# Side chain by side chain: a minibinder for an activator of Hsp90 ATPase homologue

The target is an Activator of Hsp90 ATPase homologue 1/2-like C-terminal domain-containing protein from Planctomycetota.

Target sequence: MTTINHTHSLEIKRTFNATSQQIYQAWMDPKIRQQWFAPNHEKMTCTACKIDPKVGGQFDLTMHDDETGEDHIAVGEFIELIDNQKIVFTWSWKNKPNLAKNTHITIQLTPSDGGKKTHMTFTHVGLPDEATRDDHMKGWQGCFKSLELLLDQ

Starting minibinder: QPPPDASDEEKRAYYTKAAKAARRALRKSDKGSAEAKRYLREYREAEEELERLNNGYPIIFPLLYDD

Structure prediction before any mutation:
């Protein structure tokens, strides 16, 4: 898949063998989100997952690095929600704000194959530099691999 | 350590490699051991240098770049 490279932004397009409702809930339900939301499911654990799933609602997520003991704490606020179709939220690394502060993420879900599959377009904008954008790309791809594994159960 | 006249790109490459090596060594160490504490310190020092060089962290999740 070709990544569209805008200065300080990234885009990932990925197809899941799941309905748009399943993908939407995997993002919005904290019990589901906690099961998959780590860039490496073998070496990182989502140890806290607080989500208030409404426009203006906040989230607070902790991804624990099991090797170094570091916590990566992401916080943000939901800006726009369209059931099973669209999720827009802000994204900051609470303990490493130089990596992302008040950036914006847009998720668009498009059913395909009679609703059996979903195209997800993931856009993350407002990133500080090219190297940090590339690091986020790798992290998000790892998370989406974990989501794929969860959904294929 | 990199030479005093190394460019920012050369320094970045050096400390990226140092951080990765320290993390690999830490992974092989017993948790809580003196050896693990040493490698964690080396990892944190390399990260601090990278943050200074780039006004930020060039690798968010270094474990994704292990070769």
């Amino acid at each position: 898949m070709t990544t569209i490279n805008h200065t300080h932004s990234l885009e990932i397009k990925r197809t899941f063998n799941a309905t748009s409702q399943q993908i939407y809930q995997a993002w919005m339900d904290p019990k589901i989100r906690q099961q998959w939301f780590a860039p490496n499911h073998e070496k990182m654990t989502c140890t806290a997952c607080k989500i208030d799933p409404k426009v203006g609602g906040q989230f607070d997520l902790t991804m624990h690095d099991d090797e170094t003991g570091e916590d990566h704490i992401a916080v943000g606020e939901f800006i726009e929600l369209i059931d099973n179709q669209k999720i827009v939220f802000t994204w900051s690394w609470k303990n490493k704000p130089n990596l992302a502060k008040n950036t914006h993420i847009t998720i668009q879900l498009t059913p395909s194959d009679g609703g059996k599959k979903t195209h997800m377009t993931f856009t993350h904008v407002g990133l500080p530099d090219e190297a940090t954008r590339d690091d986020h790309m790798k992290g998000w791809q790892g998370c989406f691999k974990s989501l794929e594994l969860l959904l294929d159960q | 350590q990199p030479p005093p006249d190394a460019s920012d790109e050369e320094k970045r490459a050096y400390y990226t490699k140092a951080a990765k090596a320290a993390r690999r060594a830490l992974r092989k160490s017993d948790k809580g051991s003196a050896e693990a504490k040493r490698y964690l310190r080396e990892y944190r020092e390399a990260e601090e240098e990278l943050e200074r060089l780039n006004n930020g962290y060039p690798i968010i999740f270094p474990l994704l770049y292990d070769d």

All structures and binding effects described here are computed, and none is measured.

1. What does R23E + F61I do to the starting binder? Result: predicted affinity falls. Originally, Arg23 in the binder's first helix forms salt bridges with target Asp65 and Glu67, while loop residue Phe61 rests against target Pro39, Trp93 and Gly139. The variant cannot be placed reliably. Charge repulsion or the missing ring could be responsible, and the starting design remains the parent sequence, the best so far.

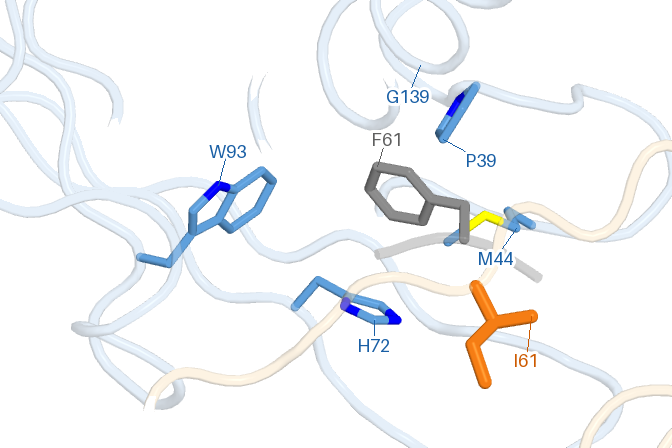
F61I near target Pro39, Trp93 and Gly139, overlaid on the earlier pose, with the old side chain gray, the new one orange and target residues blue. The close-ups each come from a single predicted structure, whose polar contacts are dashed; the text goes by what most predictions agree on, which may be fewer bonds.

2. How does Y43E fare in the binder's second helix? Result: the variant is predicted to bind more weakly. Tyr43 lies against target Thr68, and with glutamate there the binding position becomes uncertain. The substitution trades a broad ring for a negative charge near target Glu70, probably a poor match.

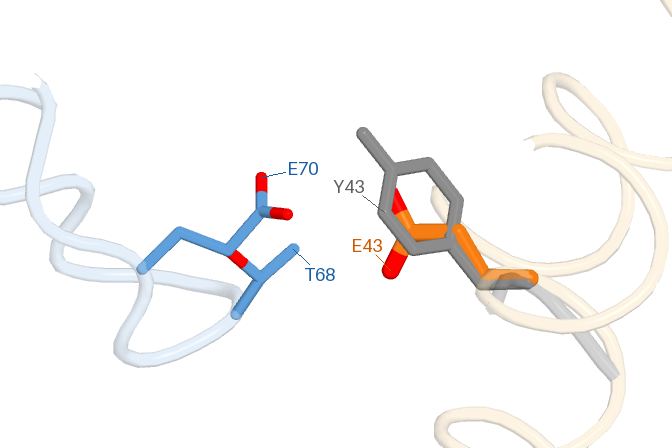
Y43E overlaid on the earlier pose, beside target Thr68 and Glu70.

3. What about E47V, a turn further along? Result: predicted affinity is about the same. Binder Glu47 sits near the like-charged target Glu70, whereas valine makes no lasting contact. The binder's loop also trades contacts, gaining a backbone hydrogen bond from Ile59 to target Lys96 while Tyr57 leaves target Leu99. Removing the apparent repulsion brings no net benefit, so Glu47 stays.

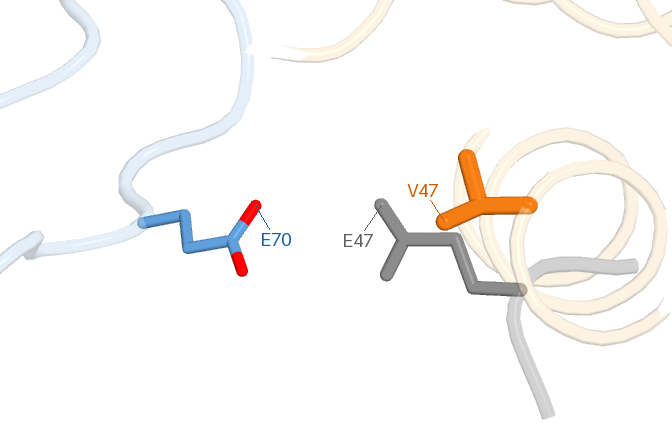
E47V with target Glu70.

4. What happens when R27E reverses a charge in the first helix? Result: predicted affinity falls. Binder Arg27 has mixed surroundings, lying near positive target Lys43 but forming a salt bridge with target Glu67. Glutamate yields no dependable model of the complex, which suggests that pairing with Glu67 matters more than accommodating Lys43.

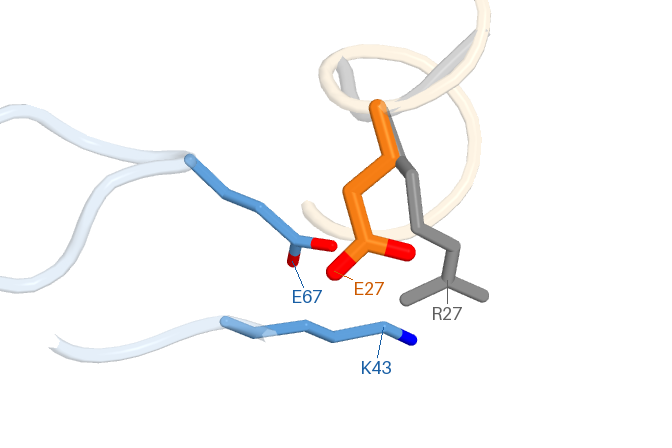
R27E overlaid on the earlier pose, with target Lys43 and Glu67.

5. What is the effect of R23A alone? Result: weaker binding is predicted. Alanine cannot make the salt bridges from binder Arg23 to target Asp65 and Glu67, and the variant has no well-defined placement. Since no negative charge is introduced, losing the arginine appears costly in itself.

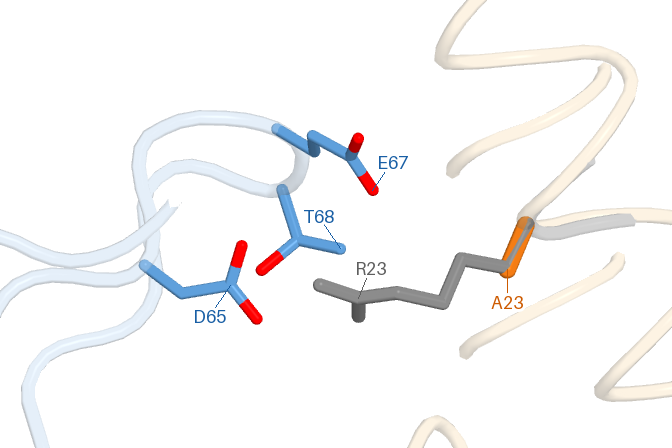
R23A overlaid on the earlier pose, near target Asp65, Glu67 and Thr68.

6. Does Y65M, near the binder's C-terminus, make a difference? Result: predicted affinity barely moves. Tyr65 only grazes target Lys138, while methionine settles against target Pro39. Binder Pro58 and Pro62 pick up contacts with target Asn98 and Lys138 respectively, but Tyr57 loses target Leu99. The changes seem to offset one another, and the parent sequence is unchanged.

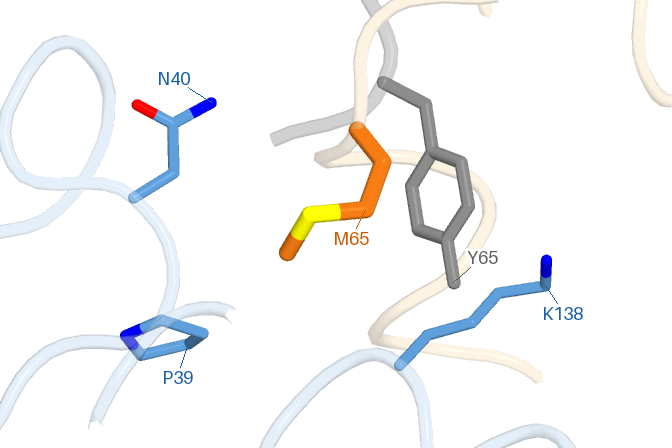
Y65M near target Pro39, Asn40 and Lys138, with the old binder overlaid on the new pose.

7. How does the binder's loop respond to Y57R + I60L? Result: predicted affinity rises sharply, and this becomes the parent sequence. Where Tyr57 leaned on target Leu99, Arg57 forms a salt bridge with target Asp129, touches Pro128 and hydrogen-bonds to the backbone of Asn98. Binder Gly56 adds its own backbone hydrogen bond to Asn98. Leu60 keeps isoleucine's contacts with target Leu99 and His136 and its backbone bond to Asp135, and also reaches Trp93. This step alone cannot divide the credit.

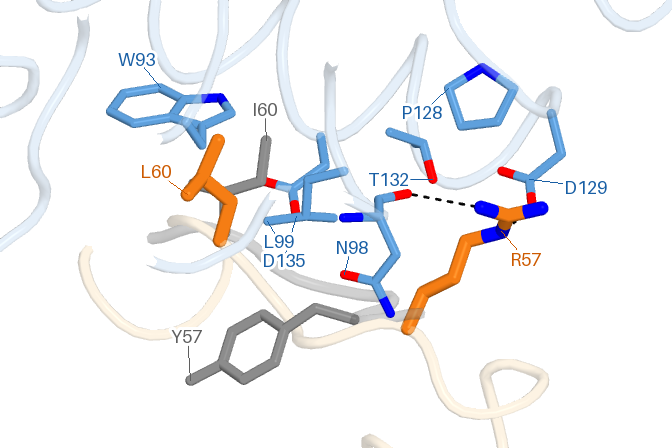
Y57R + I60L with target Trp93, Asn98, Leu99, Pro128, Asp129 and Asp135.

8. What follows from R23N + L60F? Result: the variant is predicted to bind much more weakly, with no trustworthy bound arrangement. Neutral asparagine cannot reproduce binder Arg23's salt bridges to target Asp65 and Glu67. Phenylalanine may also be too bulky for Leu60's place among target Trp93, Leu99 and His136, though the two effects cannot be separated.

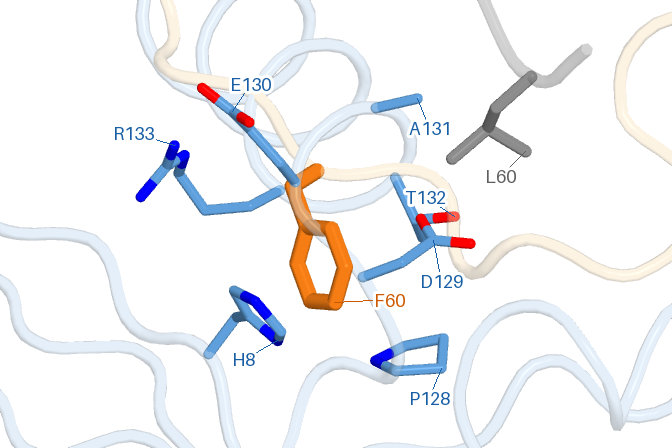
L60F overlaid on the earlier pose, with target residues including His8, Pro128, Asp129 and Thr132.

9. What does R23K + Y43R do across the two helices? Result: predicted affinity drops steeply, and the binder's position is unresolved. Lysine keeps the charge at position 23 but lacks arginine's forked tip, which may help it engage target Asp65 and Glu67 together. Arginine at 43 removes the ring lying against target Thr68. Either could explain the loss.

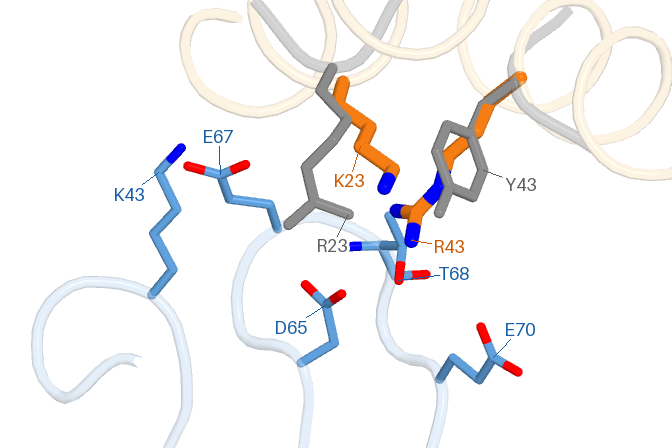
R23K + Y43R overlaid on the earlier pose, with target Asp65, Glu67, Thr68 and Glu70.

10. And R23K + L40R? Result: much weaker binding is predicted, and the complex cannot be modelled with assurance. Besides altering the partner of target Asp65 and Glu67, this pair puts a charge where binder Leu40 makes nonpolar contact with target Thr68. Lysine is common to this step and the previous one, but each also disturbs a Thr68 contact, so it cannot be singled out.

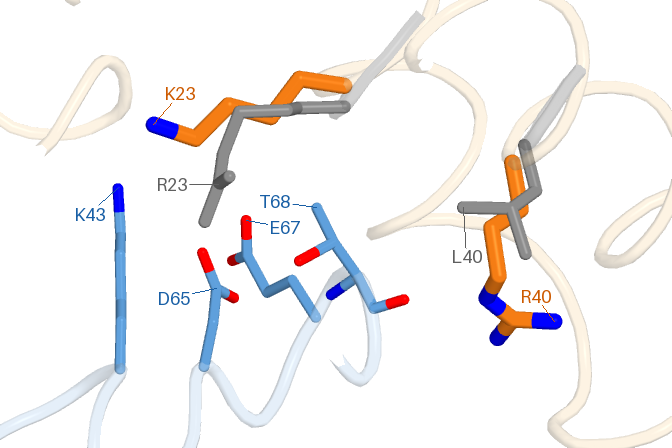
R23K + L40R near target Lys43, Asp65, Glu67 and Thr68.

11. What happens with R57A in the loop? Result: predicted affinity falls a long way. Alanine offers neither the charge for target Asp129 nor the reach to touch Pro128 and hydrogen-bond to the Asn98 backbone, and no convincing pose emerges. This single substitution points to binder Arg57 as an anchor.

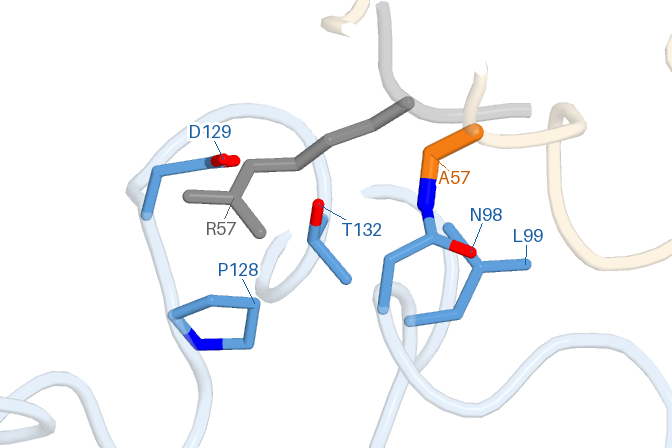
R57A with target Asn98, Leu99, Pro128 and Asp129.

12. What does L60I do by restoring the original residue? Result: the variant is predicted to bind more tightly and becomes the parent sequence. Binder Leu60 contacts target Trp93, Leu99 and His136, whereas Ile60 turns toward His72 and Lys96, keeping the backbone hydrogen bond to Asp135. Isoleucine's branching nearer the backbone may fit better here. With only Y57R now separating this design from the start, the gain in step 7 can be credited to the arginine.

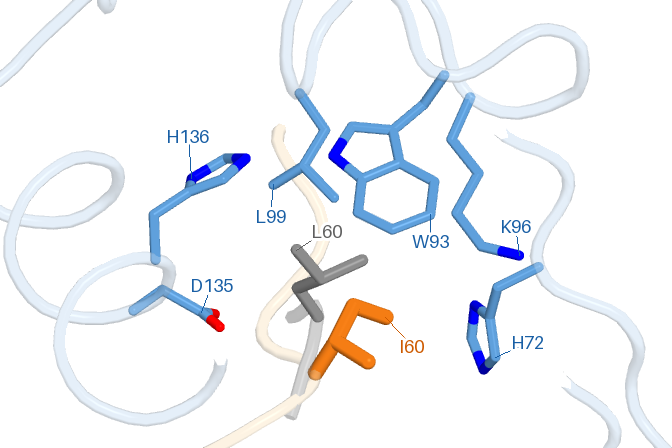
L60I among target His72, Trp93, Lys96, Leu99, Asp135 and His136.

13. How does R44L fare in the second helix? Result: a large fall in predicted affinity, with no reliable placement. Binder Arg44 only brushes target Thr68 in the parent sequence, so its direct contacts hardly explain the size of the effect. Its charge may complement nearby target Glu70, which leucine cannot do.

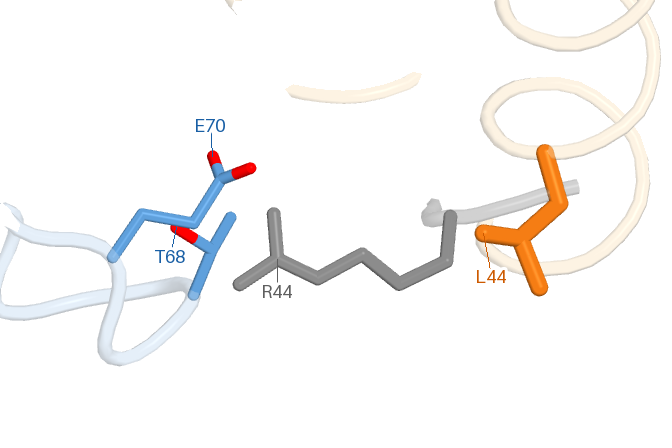
R44L beside target Thr68 and Glu70.

14. What comes of F61R? Result: the variant is predicted to bind far more weakly. Binder Phe61 nestles among target Pro39, Trp93, Asp135, Lys138 and Gly139, and its backbone hydrogen-bonds to Asp135. With arginine, the pose is no longer dependable. A flat, nonpolar ring probably fills this site better than a flexible, charged chain, a reading consistent with step 1.

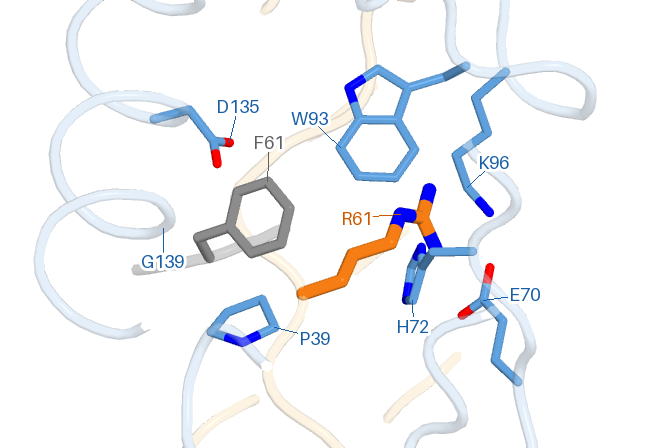
F61R overlaid on the earlier pose, with target Pro39, Trp93, Asp135 and Gly139.

15. What about P62L, next door? Result: predicted affinity rises, and the substitution joins the parent sequence. Binder Pro62 simply rests against target Asp135. Leu62 keeps that contact, reaches target Lys138 and forms a backbone hydrogen bond to Asp135, plausibly because leucine has the backbone NH that proline lacks. Nearby, binder Ile59 gains contact with Asp135 and Phe61 with target His136.

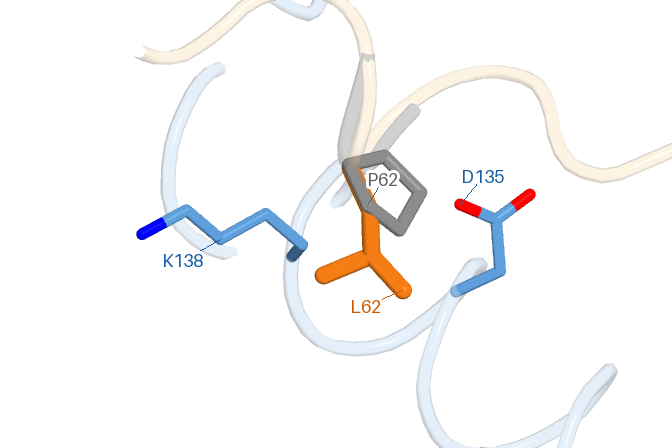
P62L with target Asp135 and Lys138.

16. Does the charge reversal E51K matter? Result: predicted affinity is essentially unchanged. Neither glutamate nor lysine at this position in the binder's second helix stays in contact with the target, which probably explains the indifference. The parent sequence keeps Glu51.

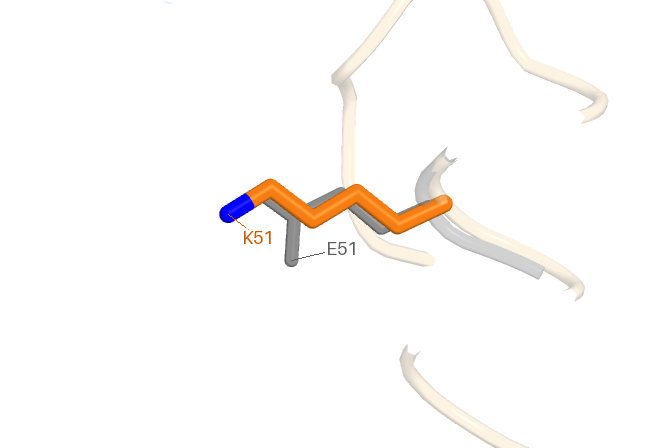
E51K, with no target residue close enough to be drawn.

17. What does swapping isomers with I59L do? Result: predicted affinity falls. Both side chains lie against target Asp135, so the differences appear elsewhere. Binder Ile60 gains target Trp93 but loses Lys96, and binder Arg44 loses a hydrogen bond it makes to the target Thr68 backbone in the current parent sequence. The altered branching may nudge the whole binder.

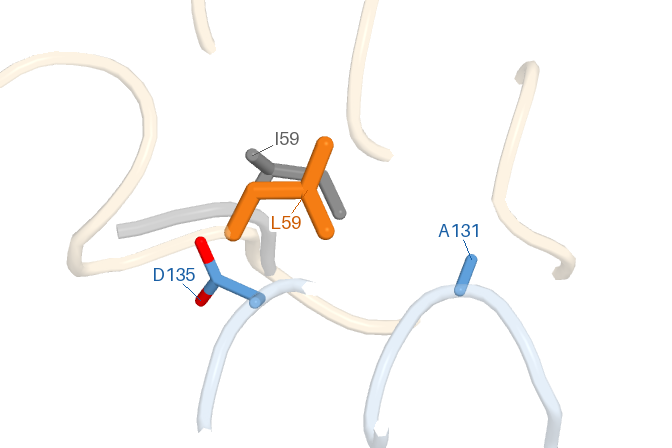
I59L near target Ala131 and Asp135.

18. How does I59L + Y65R compare with the parent sequence? Result: it is predicted to bind more weakly. Binder Leu59 touches target Ala131 as well as Asp135. Tyr65, which by now hydrogen-bonds to the target Pro39 backbone and lies against Asn40 and Lys138, gives way to an arginine that retains only Lys138. Those losses may contribute, but I59L is already unfavorable alone, so arginine's share is unclear.

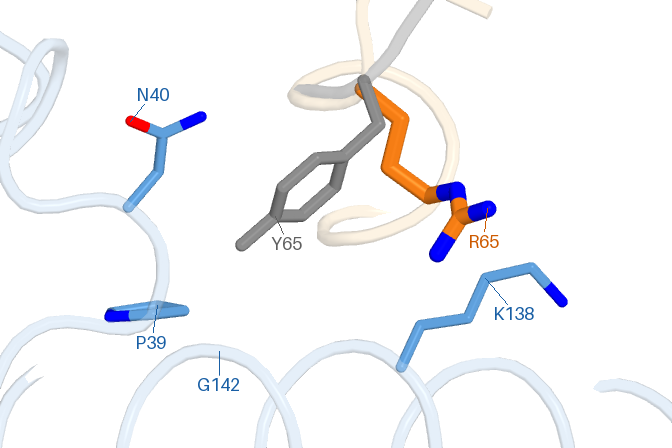
Y65R with target Pro39, Asn40, Lys138 and Gly142.

19. What is the effect of N54F + I60K? Result: predicted affinity falls sharply, and the binding position becomes uncertain. Binder Asn54 only skims target Asp129, Ala131 and Thr132, while Ile60 sits against target His72, Lys96 and Leu99. Lysine puts a positive charge beside Lys96, a plausible cause, although the bulky phenylalanine could also interfere.

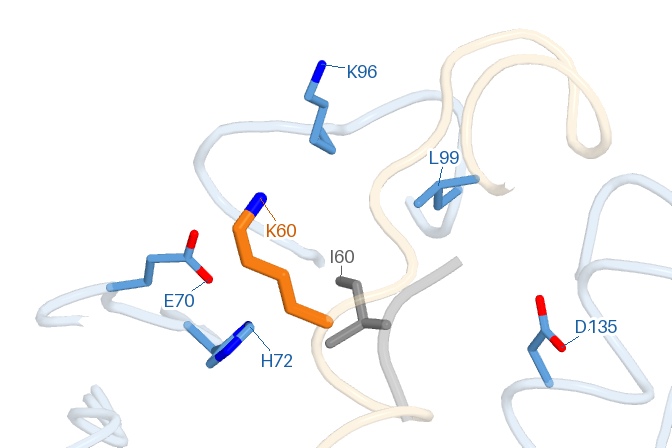
I60K near target Glu70, His72, Lys96, Leu99 and Asp135.

The best design overall comes from step 15 and carries Y57R + P62L. It has a confidently modelled interface and is predicted to bind much more tightly than the starting minibinder.

Final sequence: QPPPDASDEEKRAYYTKAAKAARRALRKSDKGSAEAKRYLREYREAEEELERLNNGRPIIFLLLYDD

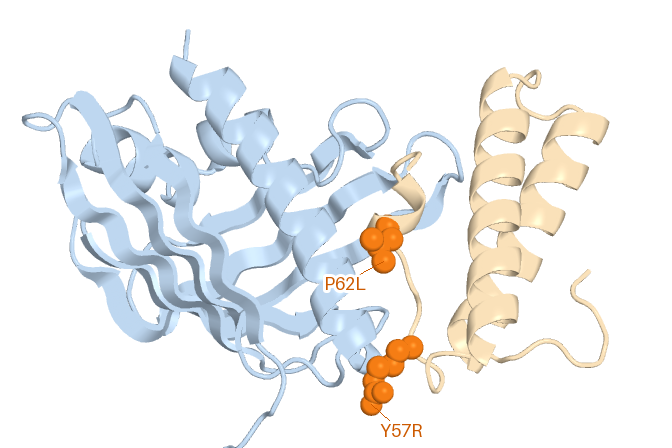
The final complex, with the target pale blue, the binder pale orange and the side chains that differ from the start shown as orange spheres.

What does this target want from a binder? On the helices, the predictions favor arginines at binder positions 23, 27 and 44, facing target Asp65, Glu67 and Glu70, with Leu40 and Tyr43 against target Thr68. The case for Leu40 is less direct, since it is never changed alone.

In the binder's loop, they favor arginine at 57 to reach target Asp129 and the Asn98 backbone, isoleucine over leucine at 59 and 60, and an aromatic ring at 61 between target Pro39 and Trp93. Leucine is preferred to proline at 62, where the backbone joins that of residues 60 and 61 in hydrogen-bonding to target Asp135.

The predictions argue against replacing those arginines, bringing negative charge toward the target's acidic patch, or putting charged side chains at 43, 61 and possibly 60. Valine at 47, lysine at 51 and methionine at 65 make little predicted difference in the designs where they are tried.